# Minibinder mutations against a Ramlibacter hemerythrin-like protein

The target is a hemerythrin-like domain-containing protein from Ramlibacter.

Target sequence: MAQQDACTLLDDDHNQVVRLFQQYKSAHQDNQKLLLARQICHELDVHTRIEEEIFYPAFRQAVGDEALVQESVHEHQEAKALIAKIEAASRPEDKVMLDLEDAILHHVNDEREKMFPQARKARNLDLFQLADQLQQRKAELMAAHPA

Starting binder: QLLAELTEFRRYLRRAARRGISPEDNYSFYKYITYLINKFFEENPDDDDEDSDIALRIYELLMAFLRSGDEEVLEQILDLLAALADAERRRRRR

The predicted pose of the binder on its target:
Amino acid sequence: MAQQDACTLLDDDHNQVVRLFQQYKSAHQDNQKLLLARQICHELDVHTRIEEEIFYPAFRQAVGDEALVQESVHEHQEAKALIAKIEAASRPEDKVMLDLEDAILHHVNDEREKMFPQARKARNLDLFQLADQLQQRKAELMAAHPA
Amino acid sequence: QLLAELTEFRRYLRRAARRGISPEDNYSFYKYITYLINKFFEENPDDDDEDSDIALRIYELLMAFLRSGDEEVLEQILDLLAALADAERRRRRR
């Protein structure tokens, strides 16, 4: 019914991942930690892909702030390096998970405080159409036919 | 109740498999199964490692299914959901 804009859709992904980190830190069993770590890594992989494929190019075109986009891509690269370490591990890597959480919280803050406000001010950026594109791509990346 | 939700999810998967699975179904599968598995762990924080192994295996098979679309993997998920439901049923009798 109510349509979300692209920034709200992406920020809902952020909130979901933050909740998963909180569950990870409360977990008692190694298998629960492994599940949560794998779920976090998967959801971050999908999230960074839709941002890099769809949101950042649209933001760059409409707003022109190349420095903000490059900062966000750099933050993604830091997270992807940590994700690779986590996915290679057969046991929980608590320190690497805490490092990933720190990197993600920094990234979330930068987008909330800098990029999303600029995107919402941009008159030539249809955030509702963009949300539809992001949502469709997210569903495709979760499906059996990845891009 | 977790047991009822596991049973309902198995029925949902069987219906989806019979009619043909869509990308929207796959996203729904991911959301629902991750919810159920996390709920299992929340309700069984210190319980039997065999049951937690089943839960983790269901997640692994789901991810393999999302990548491949292999219906034999989906059948394995259905079998393990039944096993997890049996585990939950045993827990309630204690």
């Amino acid at each position: 019914m109510a349509q979300q804009d692209a920034c709200t859709l992406l920020d809902d992904d952020h909130n979901q991942v933050v909740r998963l980190f909180q569950q990870y830190k409360s977990a008692h069993q190694d298998n629960q930690k492994l599940l949560l770590a794998r779920q976090i890594c998967h959801e971050l992989d999908v999230h960074t892909r839709i941002e890099e494929e769809i949101f950042y190019p649209a933001f760059r075109q409409a707003v022109g702030d190349e420095a903000l986009v490059q900062e966000s891509v750099h933050e993604h690269q830091e997270a992807k390096a940590l994700i690779a370490k986590i996915e290679a591990a057969s046991r929980p890597e608590d320190k690497v998970m805490l490092d990933l959480e720190d990197a993600i919280l920094h990234h979330v803050n930068d987008e909330r405080e800098k990029m999303f406000p600029q995107a919402r001010k941009a008159r030539n950026l249809d955030l509702f159409q963009l949300a539809d594109q992001l949502q469709q791509r997210k569903a495709e990346l979760m499906a059996a036919h990845p891009a | 109740q977790l047991l009822a939700e596991l049973t309902e999810f198995r029925r949902y998967l069987r219906r989806a498999a019979r009619r043909g699975i869509s990308p929207e179904d796959n996203y729904s599968f991911y959301k629902y199964i991750t919810y159920l598995i996390n709920k299992f762990f929340e309700e069984n924080p210190d319980d039997d490692d065999e049951d937690s192994d089943i839960a983790l295996r269901i997640y692994e098979l789901l991810m393999a299914f999302l990548r491949s679309g292999d219906e034999e993997v989906l059948e394995q998920i259905l079998d393990l959901l039944a096993a997890l439901a049996d585990a939950e049923r045993r827990r309630r009798r204690r």

Every structure and binding outcome here is a computer prediction, not a measurement.

## Round 1: S52P and E60D

The S52P and E60D variant scores below the starting design, which remains the baseline. In binder helix 3, Ser52 hydrogen-bonds to target Gln29 and Asn31, while proline, lacking a hydroxyl, only rests against Gln29. Asp60 keeps the salt bridge to target Arg38, so the lost hydrogen bonds are the likelier cost.

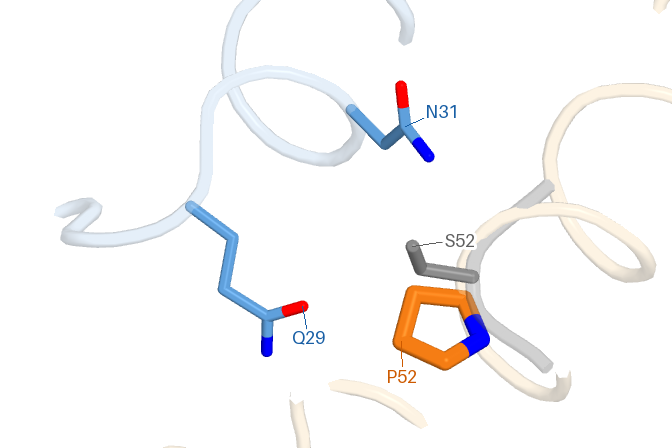
S52P beside target Gln29 and Asn31, with the old side chain gray, the new one orange and target residues blue. Only one of the repeated predictions is pictured each time, with dashes for its possible hydrogen bonds; the text follows the consensus of the predictions, so the two can differ.

## Round 2: Y27M and F41Y

With Y27M and F41Y, both in helix 2, the design scores above the baseline and replaces it. Met27 gives up tyrosine's hydrogen bond to target Lys138 but lies against Lys138, Met142 and now Ala139, perhaps helped by its flexibility. Tyr41 keeps phenylalanine's contacts with target Gln29, Asn31, Gln32 and Leu35, while binder Pro45 loses a backbone hydrogen bond to Gln29. Either mutation could account for the gain.

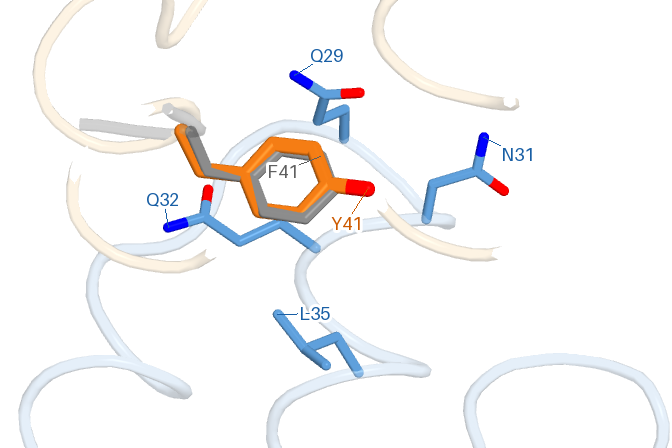
F41Y with target Gln29, Asn31, Gln32 and Leu35.

## Round 3: N38L and F65W

N38L and F65W score about level with the baseline and are not kept. In helix 2, Leu38 trades a hydrogen bond to target Gln39 for nonpolar contact with Leu35 and Leu36, possibly an even exchange. Trp65 grazes target Ala144, where phenylalanine had no steady partner.

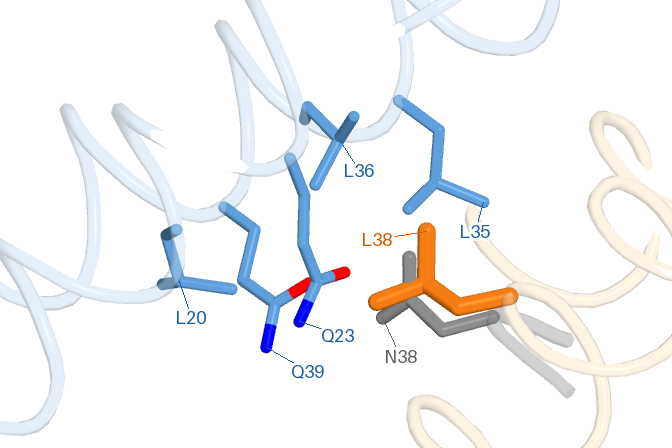
N38L among target Leu20, Gln23, Leu35, Leu36 and Gln39.

## Round 4: Y30W and N44Q

Together, Y30W and N44Q score far below the baseline, and the binder cannot be placed reliably. Its Tyr30 normally nestles against target His42, Glu43 and Met142 and hydrogen-bonds to Glu43. Tryptophan is bulkier and has no hydroxyl, so it may fit poorly. Loop residue Asn44 bonds to target Gln29 through the backbone, making its side chain a less obvious cause.

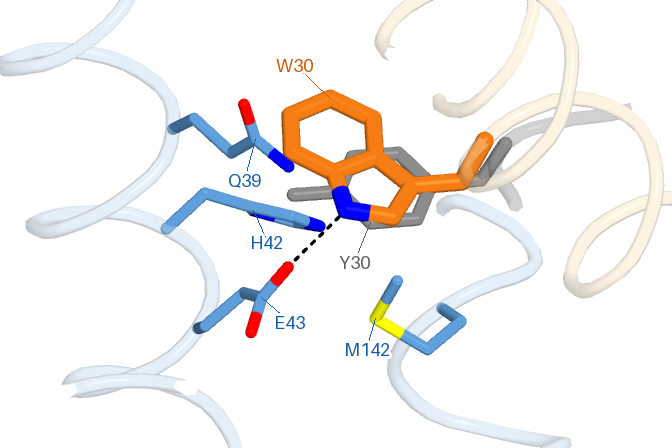
Y30W with target Gln39, His42, Glu43 and Met142.

## Round 5: Y59T and R67F

Y59T with R67F also scores far below the baseline, leaving the binding position uncertain. Tyr59 in helix 3 covers target Leu35 and Arg38, a span threonine is probably too short for. Binder Arg67 only brushes the target's tail at Ala144, His145 and Pro146, so it seems to have less to lose.

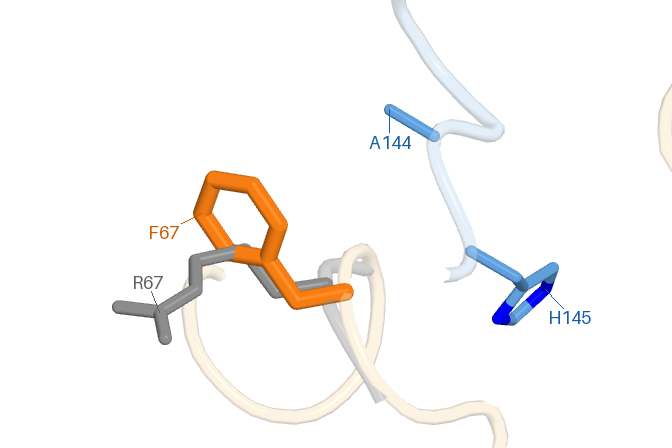
R67F laid onto the baseline pose, near target Ala144 and His145.

## Round 6: I37Y and E60D

Combining I37Y and E60D gives a score far below the baseline and no dependable complex. Ile37 in helix 2 meets target Leu35, a natural pairing of aliphatic side chains. Since Asp60 still reached target Arg38 in round 1, suspicion falls on crowding by the tyrosine ring.

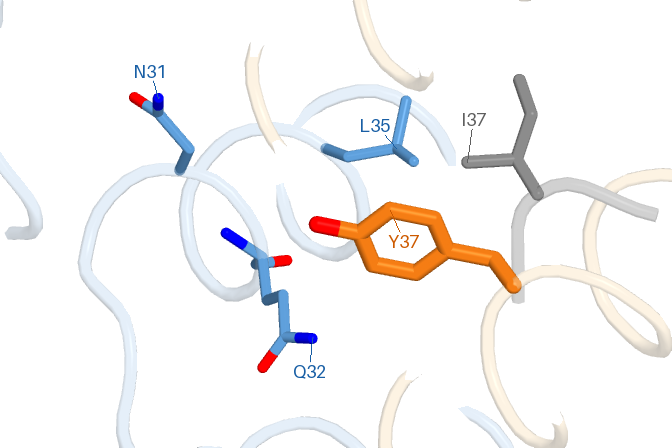
I37Y beside target Asn31, Gln32 and Leu35.

## Round 7: E24Q and I37L

E24Q plus I37L scores above the baseline and takes its place, with Met27 and Tyr41 carried along. Binder residue 24 has no steady target contact as glutamate or glutamine. Leu37 still meets target Leu35, and binder Pro45 gains contact with target His28. Leucine's different branching or the removed charge may help, but the contacts do not settle the cause.

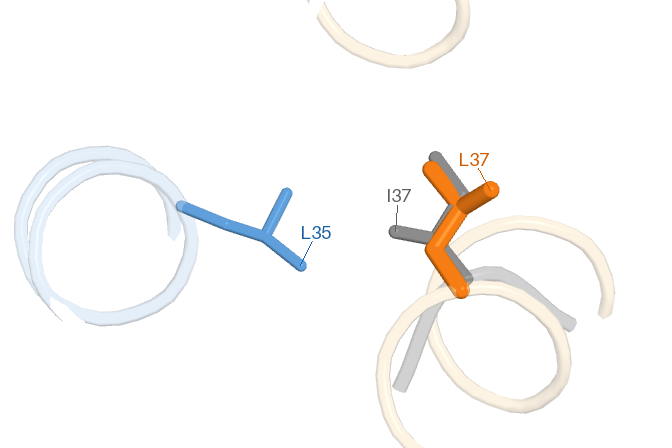
I37L against target Leu35.

## Round 8: N26L and D47S

N26L and D47S leave the score essentially unchanged, so the baseline stands. Leu26 in helix 2 sits more firmly against target Ala143 than asparagine did. In the binder loop, Ser47 hydrogen-bonds to target Gln29, replacing the backbone bond made at Asp47. Both positions keep their partners, which may explain the tie.

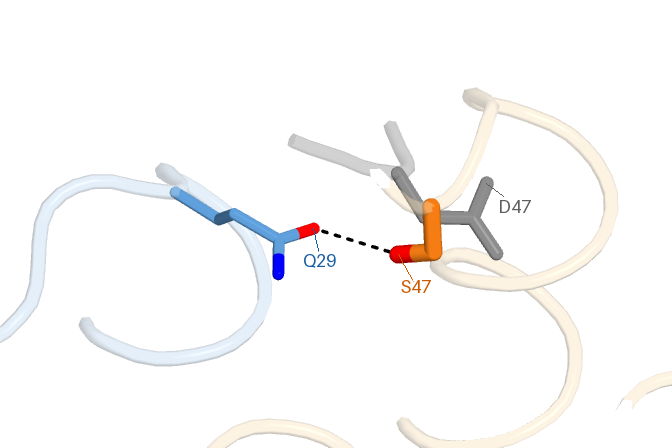
D47S next to target Gln29.

## Round 9: L37F and E60G

A variant carrying L37F and E60G scores far below the baseline. Phe37 still touches target Leu35, but Gly60 forfeits the Arg38 salt bridge and may loosen helix 3. Binder Asn38 also loses its bond to target Gln39, and binder Tyr41 its contact with Asn31, hinting that the larger ring disturbs helix 2.

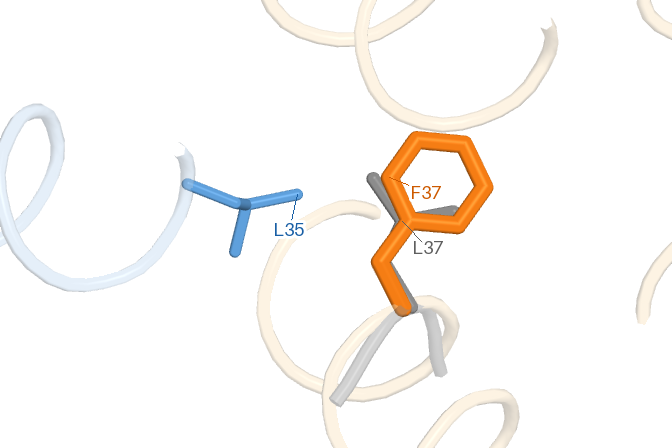
L37F against target Leu35.

## Round 10: P45I and L56M

The pair P45I and L56M scores below the baseline. In the loop, Ile45 gives up proline's contact with target His28 and only skims Gln29. Met56 in helix 3 keeps target Leu34 and Leu35 but loses Asn31. The binder's Asp47 hydrogen bond and Glu60 salt bridge disappear too, suggesting a wider shift in fit.

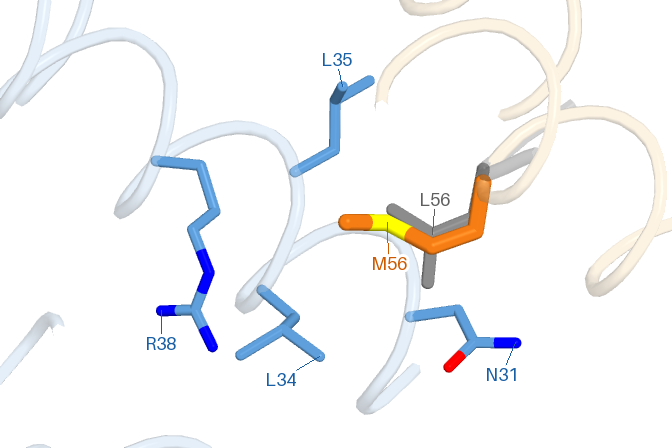
L56M with target Asn31, Leu34, Leu35 and Arg38.

## Round 11: L37F and Y59V

L37F alongside Y59V scores far below the baseline, with no trustworthy binding arrangement. Binder Leu37 and Tyr59 both contact target Leu35, and Tyr59 also reaches Arg38. Phe37 still allowed a defined complex in round 9, so the small valine may be what tips this one, echoing threonine in round 5.

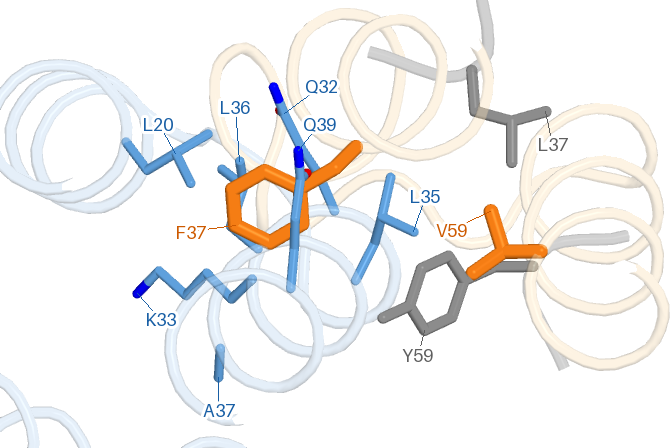
L37F and Y59V laid onto the baseline pose, with nearby target residues including Gln32, Leu35, Leu36 and Gln39.

## Round 12: M63I and R67F

With M63I and R67F in helix 3, the score falls below the baseline. Met63 leans on target His42, which the shorter, branched isoleucine hardly reaches. Phe67 meets target His145, whereas arginine met Ala147. Either could be costly, but the complex persists with Phe67, pointing further to Y59T in round 5.

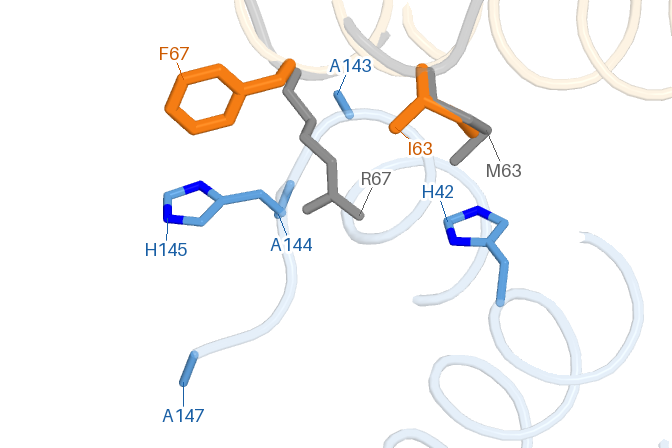
R67F and M63I with target His42, Ala143, Ala144, His145 and Ala147.

## Round 13: S22T and L66F

S22T and L66F score roughly the same as the baseline and are set aside. Binder loop residue 22 has no steady target partner in either form. Phe66 firms up leucine's glancing contact with target Met142 and Ala143, yet this extra packing brings no evident net gain.

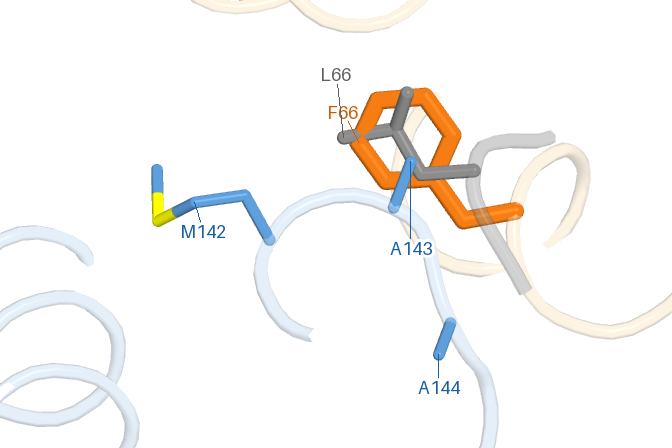
L66F near target Met142, Ala143 and Ala144.

## Round 14: Y41D and Y59F

Introducing Y41D and Y59F drops the score far below the baseline and leaves the docking unresolved. Aspartate puts a small, charged group where the binder's Tyr41 ring covered target Gln29, Asn31, Gln32 and Leu35. That looks more disruptive than removing Tyr59's hydroxyl, though the pairing cannot clear Phe59.

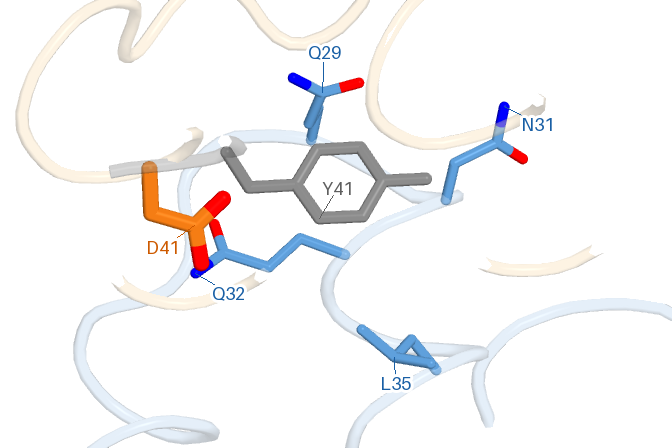
Y41D laid onto the baseline pose, beside target Gln29, Asn31, Gln32 and Leu35.

## Round 15: E60P and L66V

E60P with L66V scores far below the baseline. Pro60 cannot form the salt bridge to target Arg38 and probably strains helix 3. Val66 settles against target Ala143 in place of leucine's light contacts. As in round 9, a large drop accompanies removal of the acid at binder position 60.

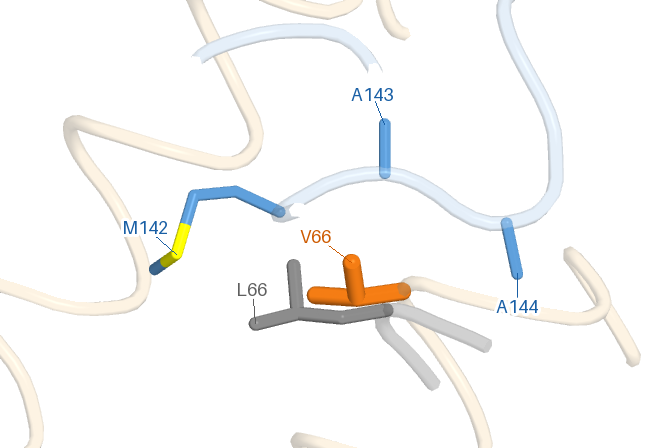
L66V near target Met142, Ala143 and Ala144.

## Round 16: N38T and S68T

The N38T and S68T design scores below the baseline. Thr38 loses the hydrogen bond to target Gln39 and only brushes Gln23, without the packing leucine offered in round 3. Thr68 adds a faint touch on target His145. Binder Tyr41 also leaves target Leu35 and the loop loses contacts, which may contribute.

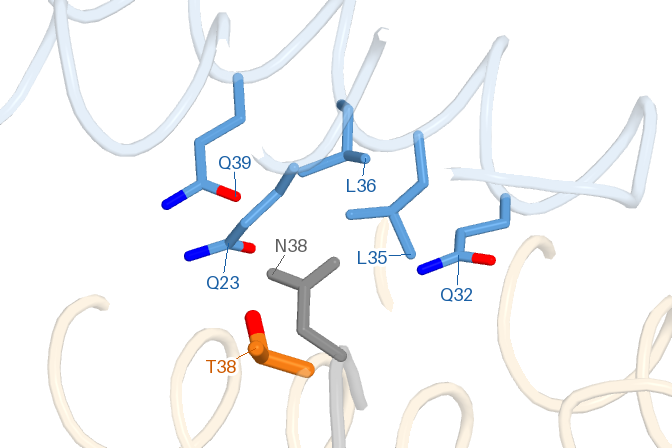
N38T among target Gln23, Gln32, Leu35, Leu36 and Gln39.

## Round 17: Y30F and L56I

Y30F and L56I, though conservative, score far below the baseline. Phe30 keeps tyrosine's neighbors and adds target Gln39, but cannot hydrogen-bond to Glu43. Ile56 retains target Leu35 while losing Asn31 and Leu34. Both losses plausibly matter.

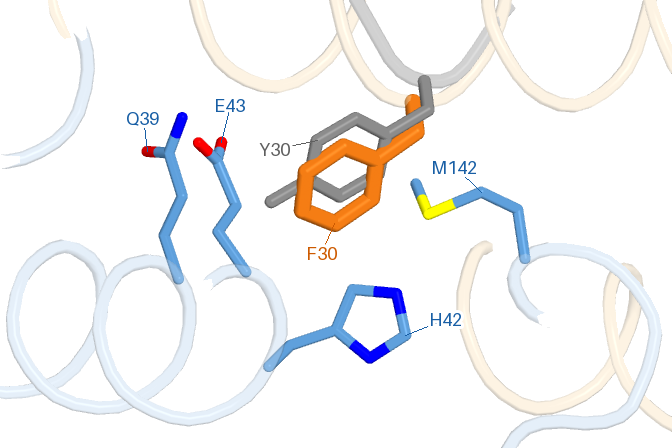
Y30F with target Gln39, His42, Glu43 and Met142.

## The resulting design: E24Q, Y27M, I37L and F41Y

The best design is the round 7 baseline, which scores above the start and has a confidently predicted interface.

Final binder: QLLAELTEFRRYLRRAARRGISPQDNMSFYKYITYLLNKFYEENPDDDDEDSDIALRIYELLMAFLRSGDEEVLEQILDLLAALADAERRRRRR

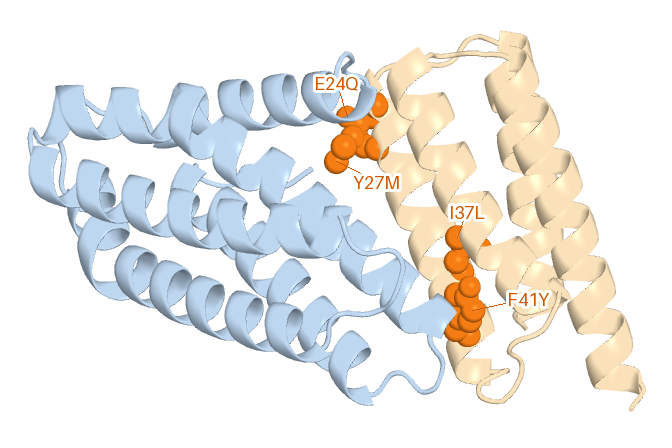
The final complex, with the target pale blue, the binder pale orange and side chains changed from the start as orange spheres.

## What the target wants

Since mutations came in pairs, each position's preference is an inference. The predictions favor surrounding target Leu35 with binder Leu37, Tyr41, Leu56 and Tyr59: aliphatic side chains at 37 and 56, and rings at 41 and 59. They also favor Tyr30 with its hydroxyl on target Glu43, an acid at binder position 60 facing target Arg38, and long, flexible methionines at 27 and 63, against target Met142 and His42 respectively.

Polar binder residues complete the modelled interface. Ser52 and Asp53 bond to target Asn31, Ser52 and the preceding loop to Gln29, and Asn38 to Gln39, although leucine at 38 appears tolerable.

The predictions argue against rings at binder position 37, small side chains at 41 or 59, replacing Tyr30 or Leu56, proline at 52, and glycine or proline at 60. Extra bulk at 26, 65 or 66 shows no clear predicted benefit.